Side-Chain Swaps in a Minibinder for a Nostocales Protein

The target was a putative restriction endonuclease domain-containing protein from Nostocales, possibly just one domain of it. Its site offered a strand available for backbone pairing, an adjacent hydrophobic patch and a rim of charged residues.

Target sequence: MARKHSLRSAKPITIPATGSEPEPDVAIVQPLRTIYRTRHPYPENVFLIIEYSNTSLNKDLDPKKKAYAVAGILEYWVVDLQNHVLKVFRNPVNGSYTDEVTLVDGEISPVSFPEIKISVKRLLT

Starting binder sequence: MDEFSLAIFVRVPADEFLPLRAVEIFLEALVYALRRRHGDGDGVAVDVTIEVELIEKDDDGDTETYIIYIDMRPRRRQ

Folding the sequences together gives this model.
Amino acid sequence: MARKHSLRSAKPITIPATGSEPEPDVAIVQPLRTIYRTRHPYPENVFLIIEYSNTSLNKDLDPKKKAYAVAGILEYWVVDLQNHVLKVFRNPVNGSYTDEVTLVDGEISPVSFPEIKISVKRLLT
Amino acid sequence: MDEFSLAIFVRVPADEFLPLRAVEIFLEALVYALRRRHGDGDGVAVDVTIEVELIEKDDDGDTETYIIYIDMRPRRRQ
Repeated sequence: MARKHSLRSAKPITIPATGSEPEPDVAIVQPLRTIYRTRHPYPENVFLIIEYSNTSLNKDLDPKKKAYAVAGILEYWVVDLQNHVLKVFRNPVNGSYTDEVTLVDGEISPVSFPEIKISVKRLLT
Repeated sequence: MDEFSLAIFVRVPADEFLPLRAVEIFLEALVYALRRRHGDGDGVAVDVTIEVELIEKDDDGDTETYIIYIDMRPRRRQ
């Protein structure tokens, strides 16, 4: 029995401006319920993207970072399992994130949810 | 008073829980913050509804994509 595979509908975010369809590990988005049965979130629906990385790429070589910044995704986190750091990118302007911080401990709050305090160490371990 | 709703897309490789752990950590922090936002010392009694839907299964089930809906609302009178 040769049941064929899922279609390209596996892309969780559609970025119409670039034609890119990156597949983030986690995307925190607006709760548009039935809409999401017919389309993936657009960048304006996204509050935060979280990605896990096992590769020690510098930020200038991260193609997802560029795609998300061009799309205007407000906030992007990289959980760098290789170096045990959380990289945080915020404030997309002209296709680049202008706010960037690297954390090894403490707490962080997403821009869209300032009341949420997330343990950096829990994310890294 | 303050209703809160959110959705989370999470992409999970087979037999791997890292993305789900990030979601768990986020949700725990969210619930804690919302219960403490009024500063009354007891927190606010809150009803939390979580709905999970599998929206995509990769070829041979290697990777599954879920959407998680979280609805939080103040409990109607104790």

The first strand of the 78-residue binder paired with target Asp25, Ala27 and Val29, while its helix lay against target Tyr52, Ile116, Ile118 and Leu123. Each variant was made from the template, meaning the best design so far. All structures and outcomes were model predictions, and experiments might show otherwise.

With Arg73Lys, the predicted association with the target seemed to hold. Neither side chain made a lasting target contact from this spot on the third strand, and the starting design remained the template.

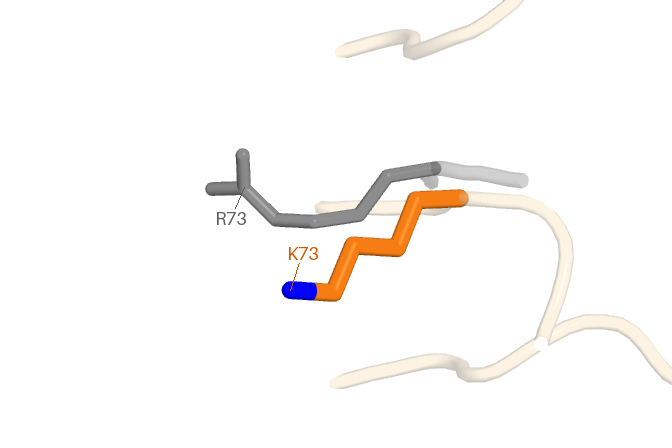
Arg73Lys is shown with the old side chain gray and the new orange; target residues, blue in other close-ups, are too distant to appear. Throughout, dashed lines are the polar contacts of just the one model drawn; the text goes by what most predictions agree on, which may be fewer bonds.

Predicted affinity after Arg11Trp, Arg21Tyr, Ala29Leu and Asp58Lys stood far below that of the template. Binder Trp11 kept the backbone hydrogen bond to target Asp25 and found hydrophobic neighbors, but gave up the salt bridge to target Glu23. The larger Leu29 pressed against target Ile118 and Arg122. The binder shifted and its Leu18 left target Tyr52, perhaps because of the lost charge pair or the added bulk.

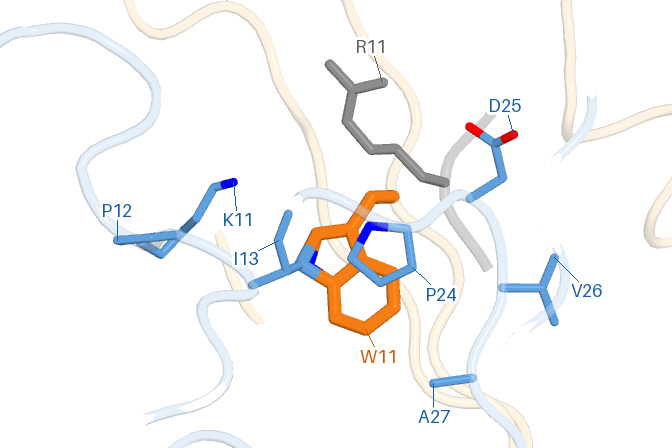
Arg11Trp is shown with target Ile13, Pro24, Asp25, Val26 and Ala27.

The form carrying Pro19Glu, Arg21Tyr, Glu28Asp and Leu30Ile, all in the helix, was predicted to perform far worse than the template. Binder Glu19 put a negative charge beside target Asp25, where proline had simply rested. Repulsion was a plausible but unisolated cause, since binder positions 28 and 30 kept their partners. Binder Phe26 also traded target Phe113 and Ile116 for other neighbors.

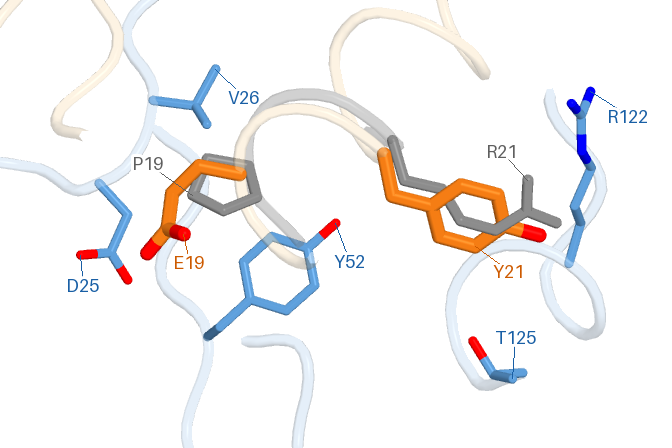
Pro19Glu and Arg21Tyr are shown with target Asp25, Val26, Arg122 and Thr125.

The Leu6Phe, Ala7Gly, Phe9Lys and Glu51Gln variant showed poorer computed binding. On the first strand, Phe9 had lain against target Val29, Tyr36 and Pro41. Lysine kept only the proline among these and hydrogen-bonded to a target loop. Binder Gln51 reduced a salt bridge with target Arg33 to a hydrogen bond, so either loss could have contributed.

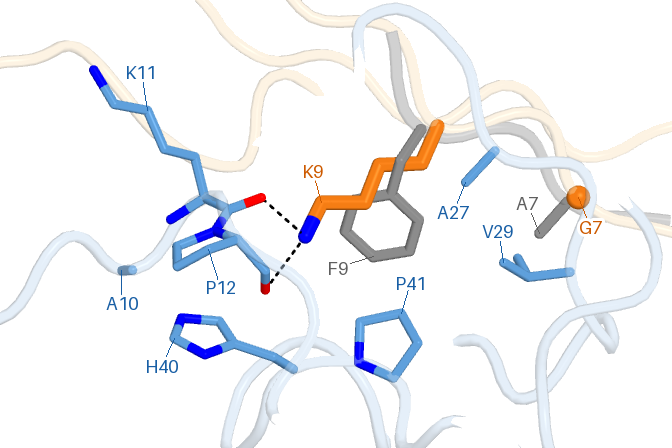
Phe9Lys and Ala7Gly are shown with target Lys11, Pro12, Ala27, Val29 and Pro41.

The binder bearing Ala22Arg was predicted to engage the target less tightly than the template did. This helix alanine had sat against target Tyr52. Arginine formed a salt bridge with target Asp25, but the binder moved, and its Leu18 and Pro19 lost their contacts with target Tyr52 and Asp25. A small side chain probably let the helix seat closely.

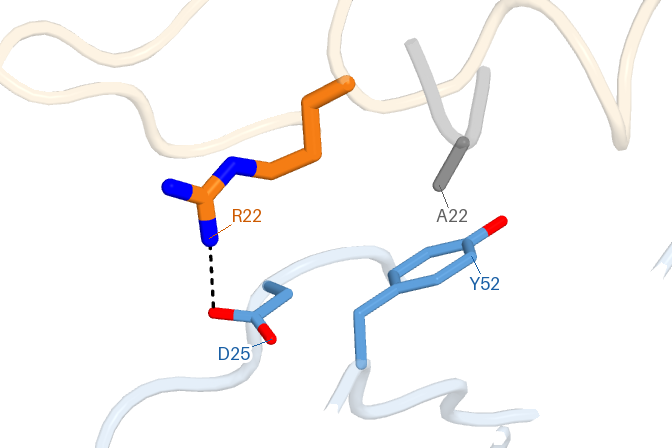
Ala22Arg is shown with target Asp25 and Tyr52, the old binder laid onto the new pose.

With Leu6Met, Ile8Glu, Phe9Trp and Ala22Val, the modelled association seemed to deteriorate sharply. The binder could not be placed reliably, so its new contacts were unknown. Its Ile8 had touched target Ile28, and a charge in that hydrophobic setting may have been costly, as may the extra bulk at binder positions 9 and 22.

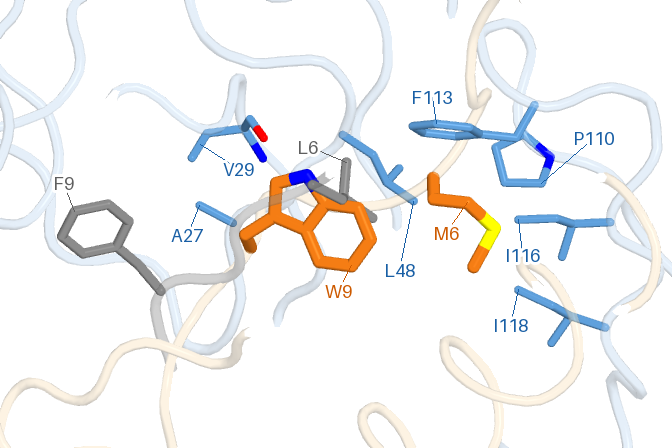
Phe9Trp and Leu6Met, laid onto the earlier pose, are shown with target Ala27, Val29, Phe113 and Ile116.

Computed affinity after Ala7Met stood about level with that of the template. Methionine preserved the backbone bond to target Val29 and reached beyond target Pro31 to Arg33 and Tyr36. The extra contact brought no evident benefit, and the swap was not kept.

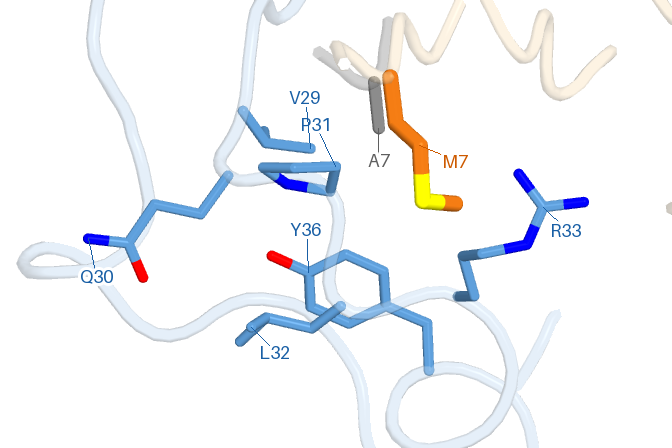
Ala7Met is shown with target Val29, Pro31, Arg33 and Tyr36.

The Glu16Asn form was predicted to perform better than the template and replaced it. This loop position had no persistent target partner before or after the swap, so the contacts did not explain the gain.

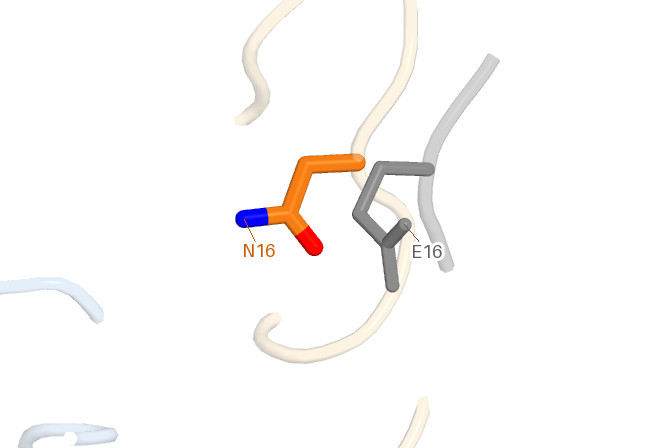
Glu16Asn is shown with no target residue near enough to draw.

The Leu6Ile variant showed essentially unchanged predicted binding and was set aside. Isoleucine on the first strand lost target Phe47 but still met target Ile28 and Phe113, which apparently sufficed.

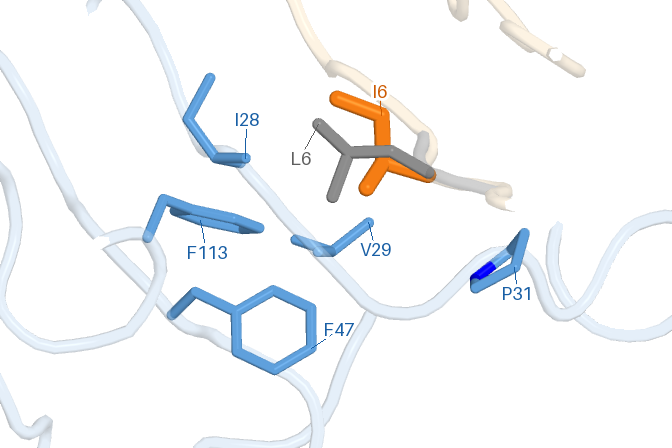
Leu6Ile is shown with target Ile28, Phe47 and Phe113.

The binder bearing Phe9Leu, Leu18Pro, Ala33Val and Glu56Asp was modelled as engaging less tightly than the template. Binder Leu9 retained target Pro41 but lost Val29 and Tyr36, and the shorter Asp56 only grazed the target's N-terminal loop. Binder Pro18 kept its hold on target Tyr52, while Val33 added target Ile116. No single swap could be blamed.

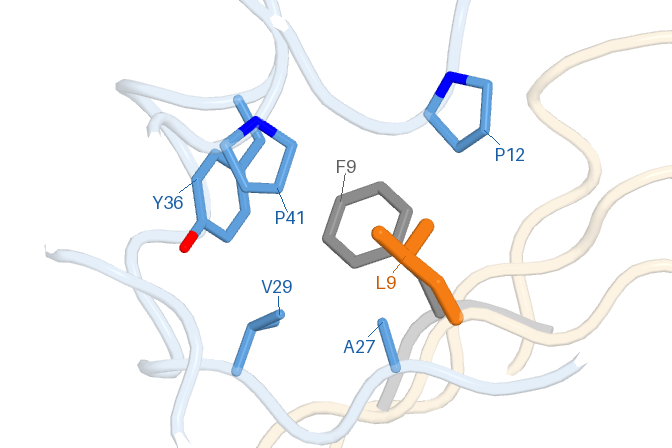
Phe9Leu is shown with target Pro12, Ala27, Val29, Tyr36 and Pro41.

With Ala7Gly, Leu30Met, Arg37Lys and Asp71Tyr, the predicted association seemed to improve, and all four joined Glu16Asn in the template. Binder Gly7 kept its backbone bond, Met30 stayed on target Ile116, Lys37 brushed target Glu115, and Tyr71 gave up a salt bridge to target Arg33. Elsewhere, binder Phe4 gained target Ile116, binder Phe26 gained target Pro110, and binder Arg36 bonded to the backbone of target Glu115. A better fit along that target loop may have helped, though the credit belonged to the set.

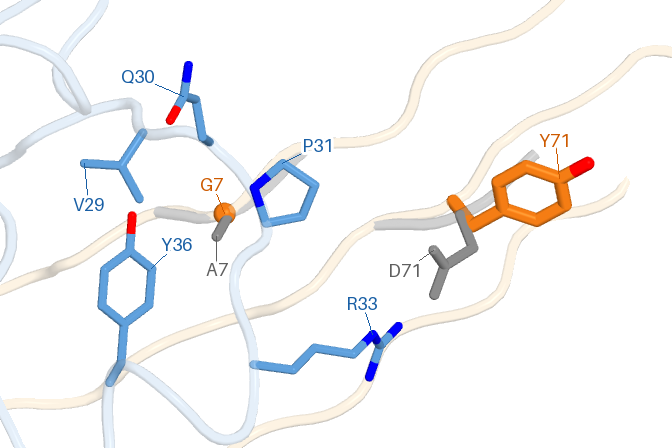
Ala7Gly and Asp71Tyr are shown with target Val29, Pro31, Arg33 and Tyr36.

Predicted affinity after Phe9Ile stood roughly level with that of the new template, which was retained. Isoleucine lost target Tyr36 but kept Val29, Pro41 and the backbone bond to Ala27, suggesting that an aromatic ring was not essential.

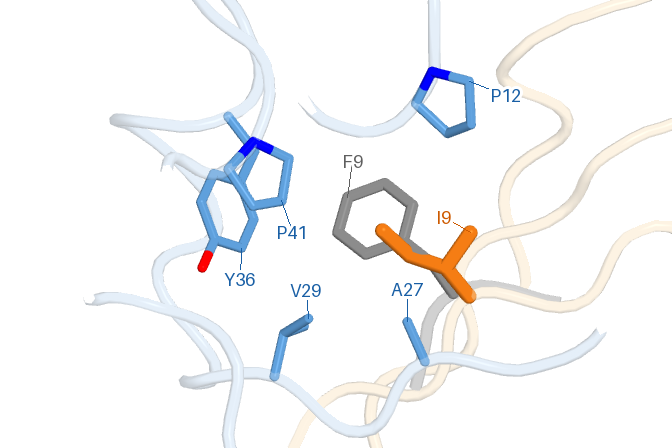
Phe9Ile is shown with target Ala27, Val29, Tyr36 and Pro41.

The Glu56Met form performed on a par with the template in the predictions and was not adopted. On the second strand, glutamate had touched target Arg8, Ser9 and Ala10, hydrogen-bonding to the last. Methionine lay against target Lys11 and Pro12 instead, perhaps an even trade.

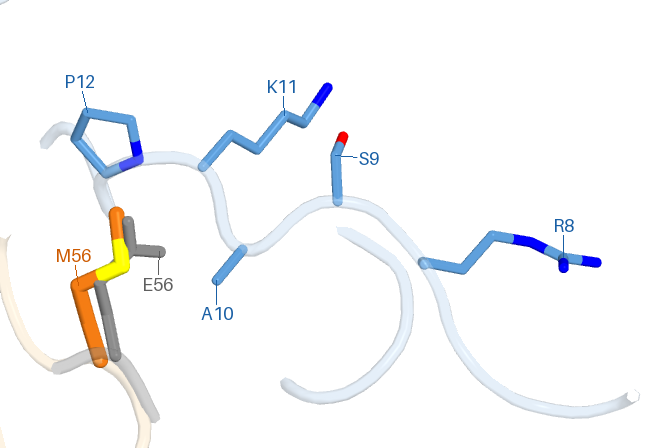
Glu56Met is shown with target Arg8 through Pro12.

The Glu3Ser variant showed about the same computed binding, leaving the template unchanged. Neither residue at this loop position made a stable contact with the target.

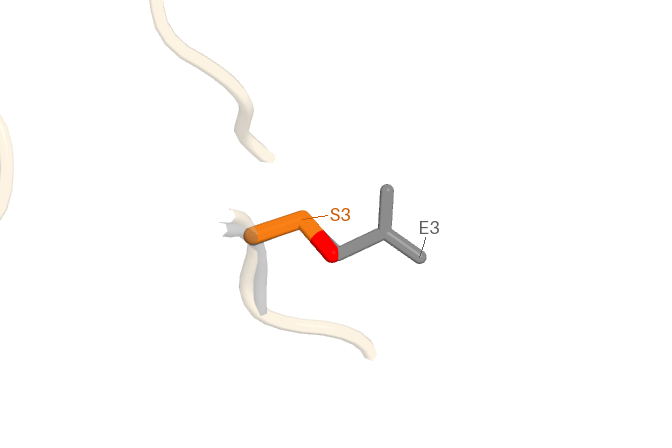
Glu3Ser is shown with no target residue near enough to draw.

The binder bearing Ser5Ala, Phe9Arg, Met30Asn and Ile67Gln was predicted to engage less tightly than the template. Binder Arg9 hydrogen-bonded to target His40 but lost target Val29 and Tyr36, and binder Asn30 set a polar amide against target Ile116. Both plausibly suited these surfaces less well than the hydrophobic side chains they replaced.

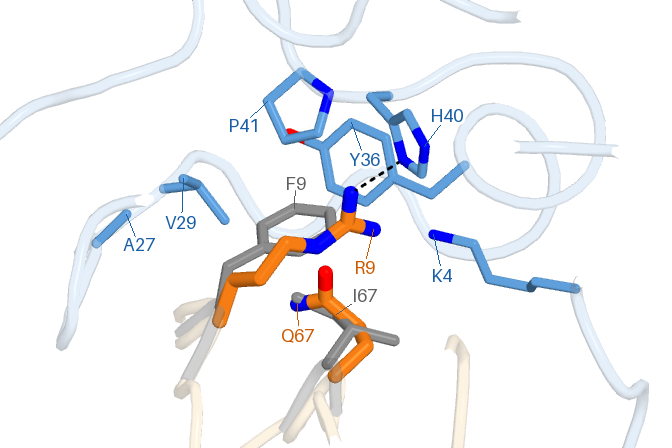
Phe9Arg and Ile67Gln are shown with target Val29, Tyr36, His40 and Pro41.

With Met1Tyr, Val10Thr, Ile25Trp and Phe26Met, the computed association seemed to deteriorate greatly. From the helix, Phe26 had spanned target Ile28, Pro110, Ile116 and Ile118, whereas methionine reached only Ile118. Binder Trp25 still met target Arg122 and Leu123, but the binder as a whole shifted. Loss of the ring was a likely cause, although the bulky tryptophan could have shared in it.

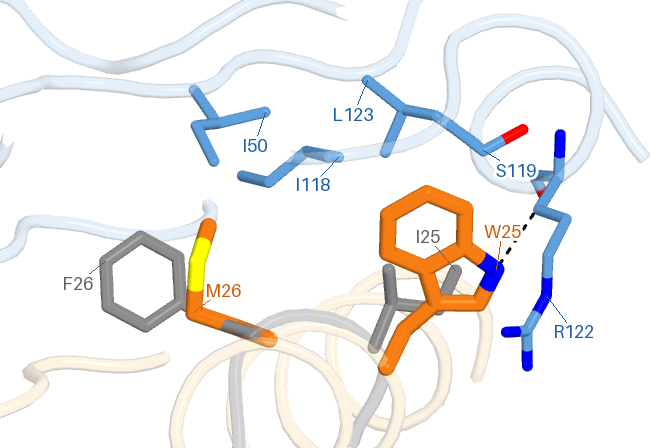
Phe26Met and Ile25Trp are shown with target Ile118, Arg122 and Leu123, the old binder laid onto the new pose.

Modelled affinity after Gly7Ser, Phe9Ile, Arg36Phe and Glu51Met stood about level with that of the template, and none was kept. Binder Ser7 and Ile9 preserved the strand pairing. Binder Phe36 lost target Glu115 and Lys117, and Met51 rested against target Arg33 without a salt bridge, so these rim interactions appeared dispensable in this combination.

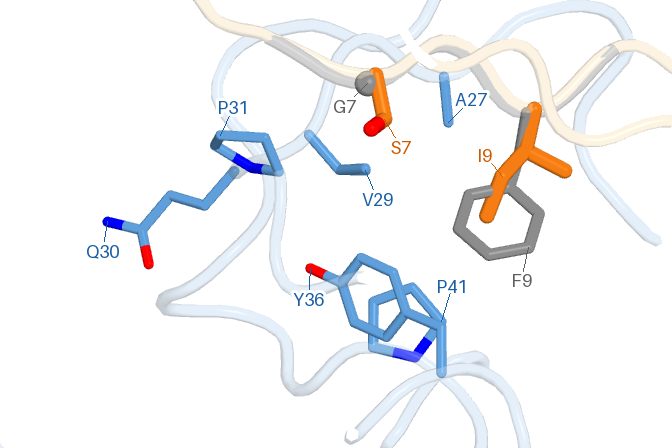
Phe9Ile and Gly7Ser are shown with target Ala27, Val29, Pro31 and Pro41.

The form with Phe9Trp, Ala33Leu, Asp59Thr and Asp60Glu was predicted to perform worse than the template. Binder Trp9 gained target His40 but lost target Val29, and Thr59, in a binder loop, lost a salt bridge to target Arg8. Binder Leu6 also left target Ile28, hinting that the larger ring disturbed the strand's fit.

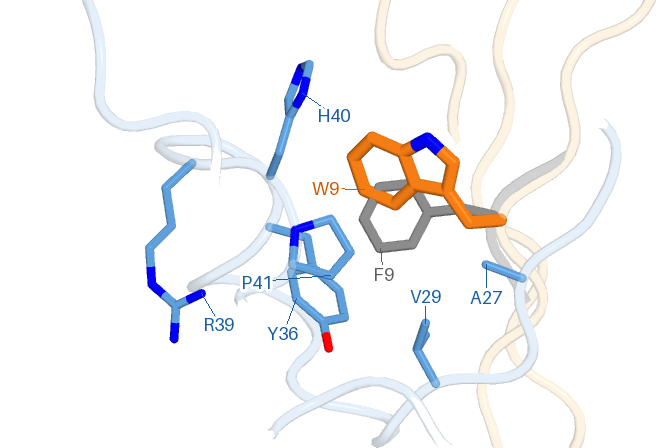
Phe9Trp is shown with target Val29, Tyr36, His40 and Pro41.

The binder bearing Lys37Met was predicted to engage about as tightly as the template, which stayed in place. Methionine on the helix leaned on target Glu115, which lysine had only brushed, without evident gain.

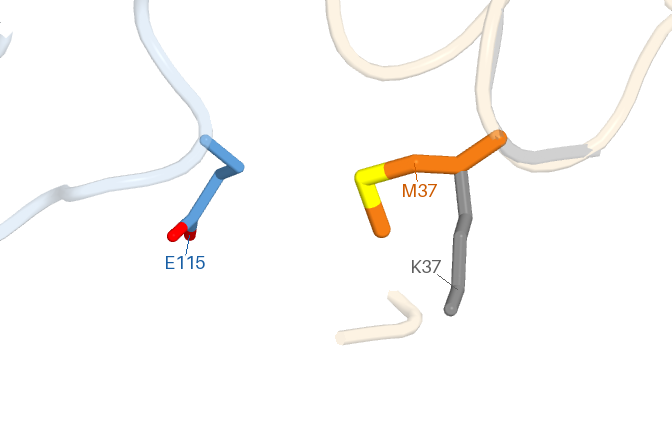
Lys37Met is shown with target Glu115.

The best design overall carried Ala7Gly, Glu16Asn, Leu30Met, Arg37Lys and Asp71Tyr. It was predicted to bind better than the start, with a confidently modelled interface.

Final binder sequence: MDEFSLGIFVRVPADNFLPLRAVEIFLEAMVYALRRKHGDGDGVAVDVTIEVELIEKDDDGDTETYIIYIYMRPRRRQ

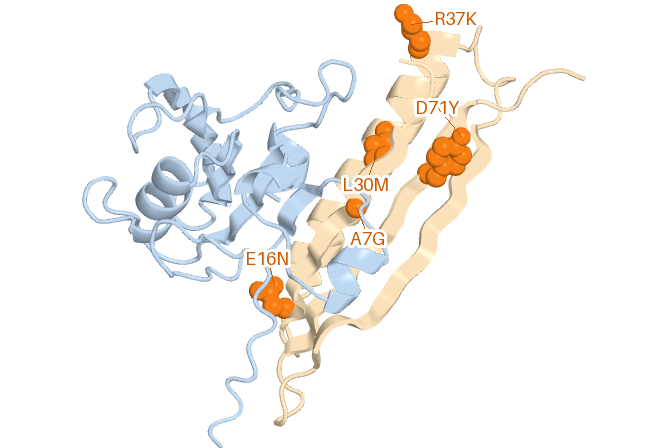
The final complex is shown with the target pale blue, the binder pale orange and the changed side chains as orange spheres.

The predictions favored a binder strand paired through positions 7, 9 and 11 with target Val29, Ala27 and Asp25. On that strand, position 6 accepted leucine or isoleucine, position 7 was permissive, and position 9 suited phenylalanine or isoleucine. The better designs also kept binder Ile8 on target Ile28 and binder Arg11 opposite target Glu23. On the helix, they kept a small Ala22 and hydrophobic Leu18 against target Tyr52, with binder Ile25, Phe26 and a hydrophobic residue at 30 covering the patch around target Ile116 and Ile118.

The clearest thing to avoid was a long, charged side chain at binder position 22. Evidence from combined swaps also argued against acids at binder positions 8 and 19, charged residues or tryptophan at 9, tryptophan at 11 or 25, and removal of the ring at 26. Several rim contacts could be traded at little predicted cost, provided that the strand stayed paired and the helix stayed seated.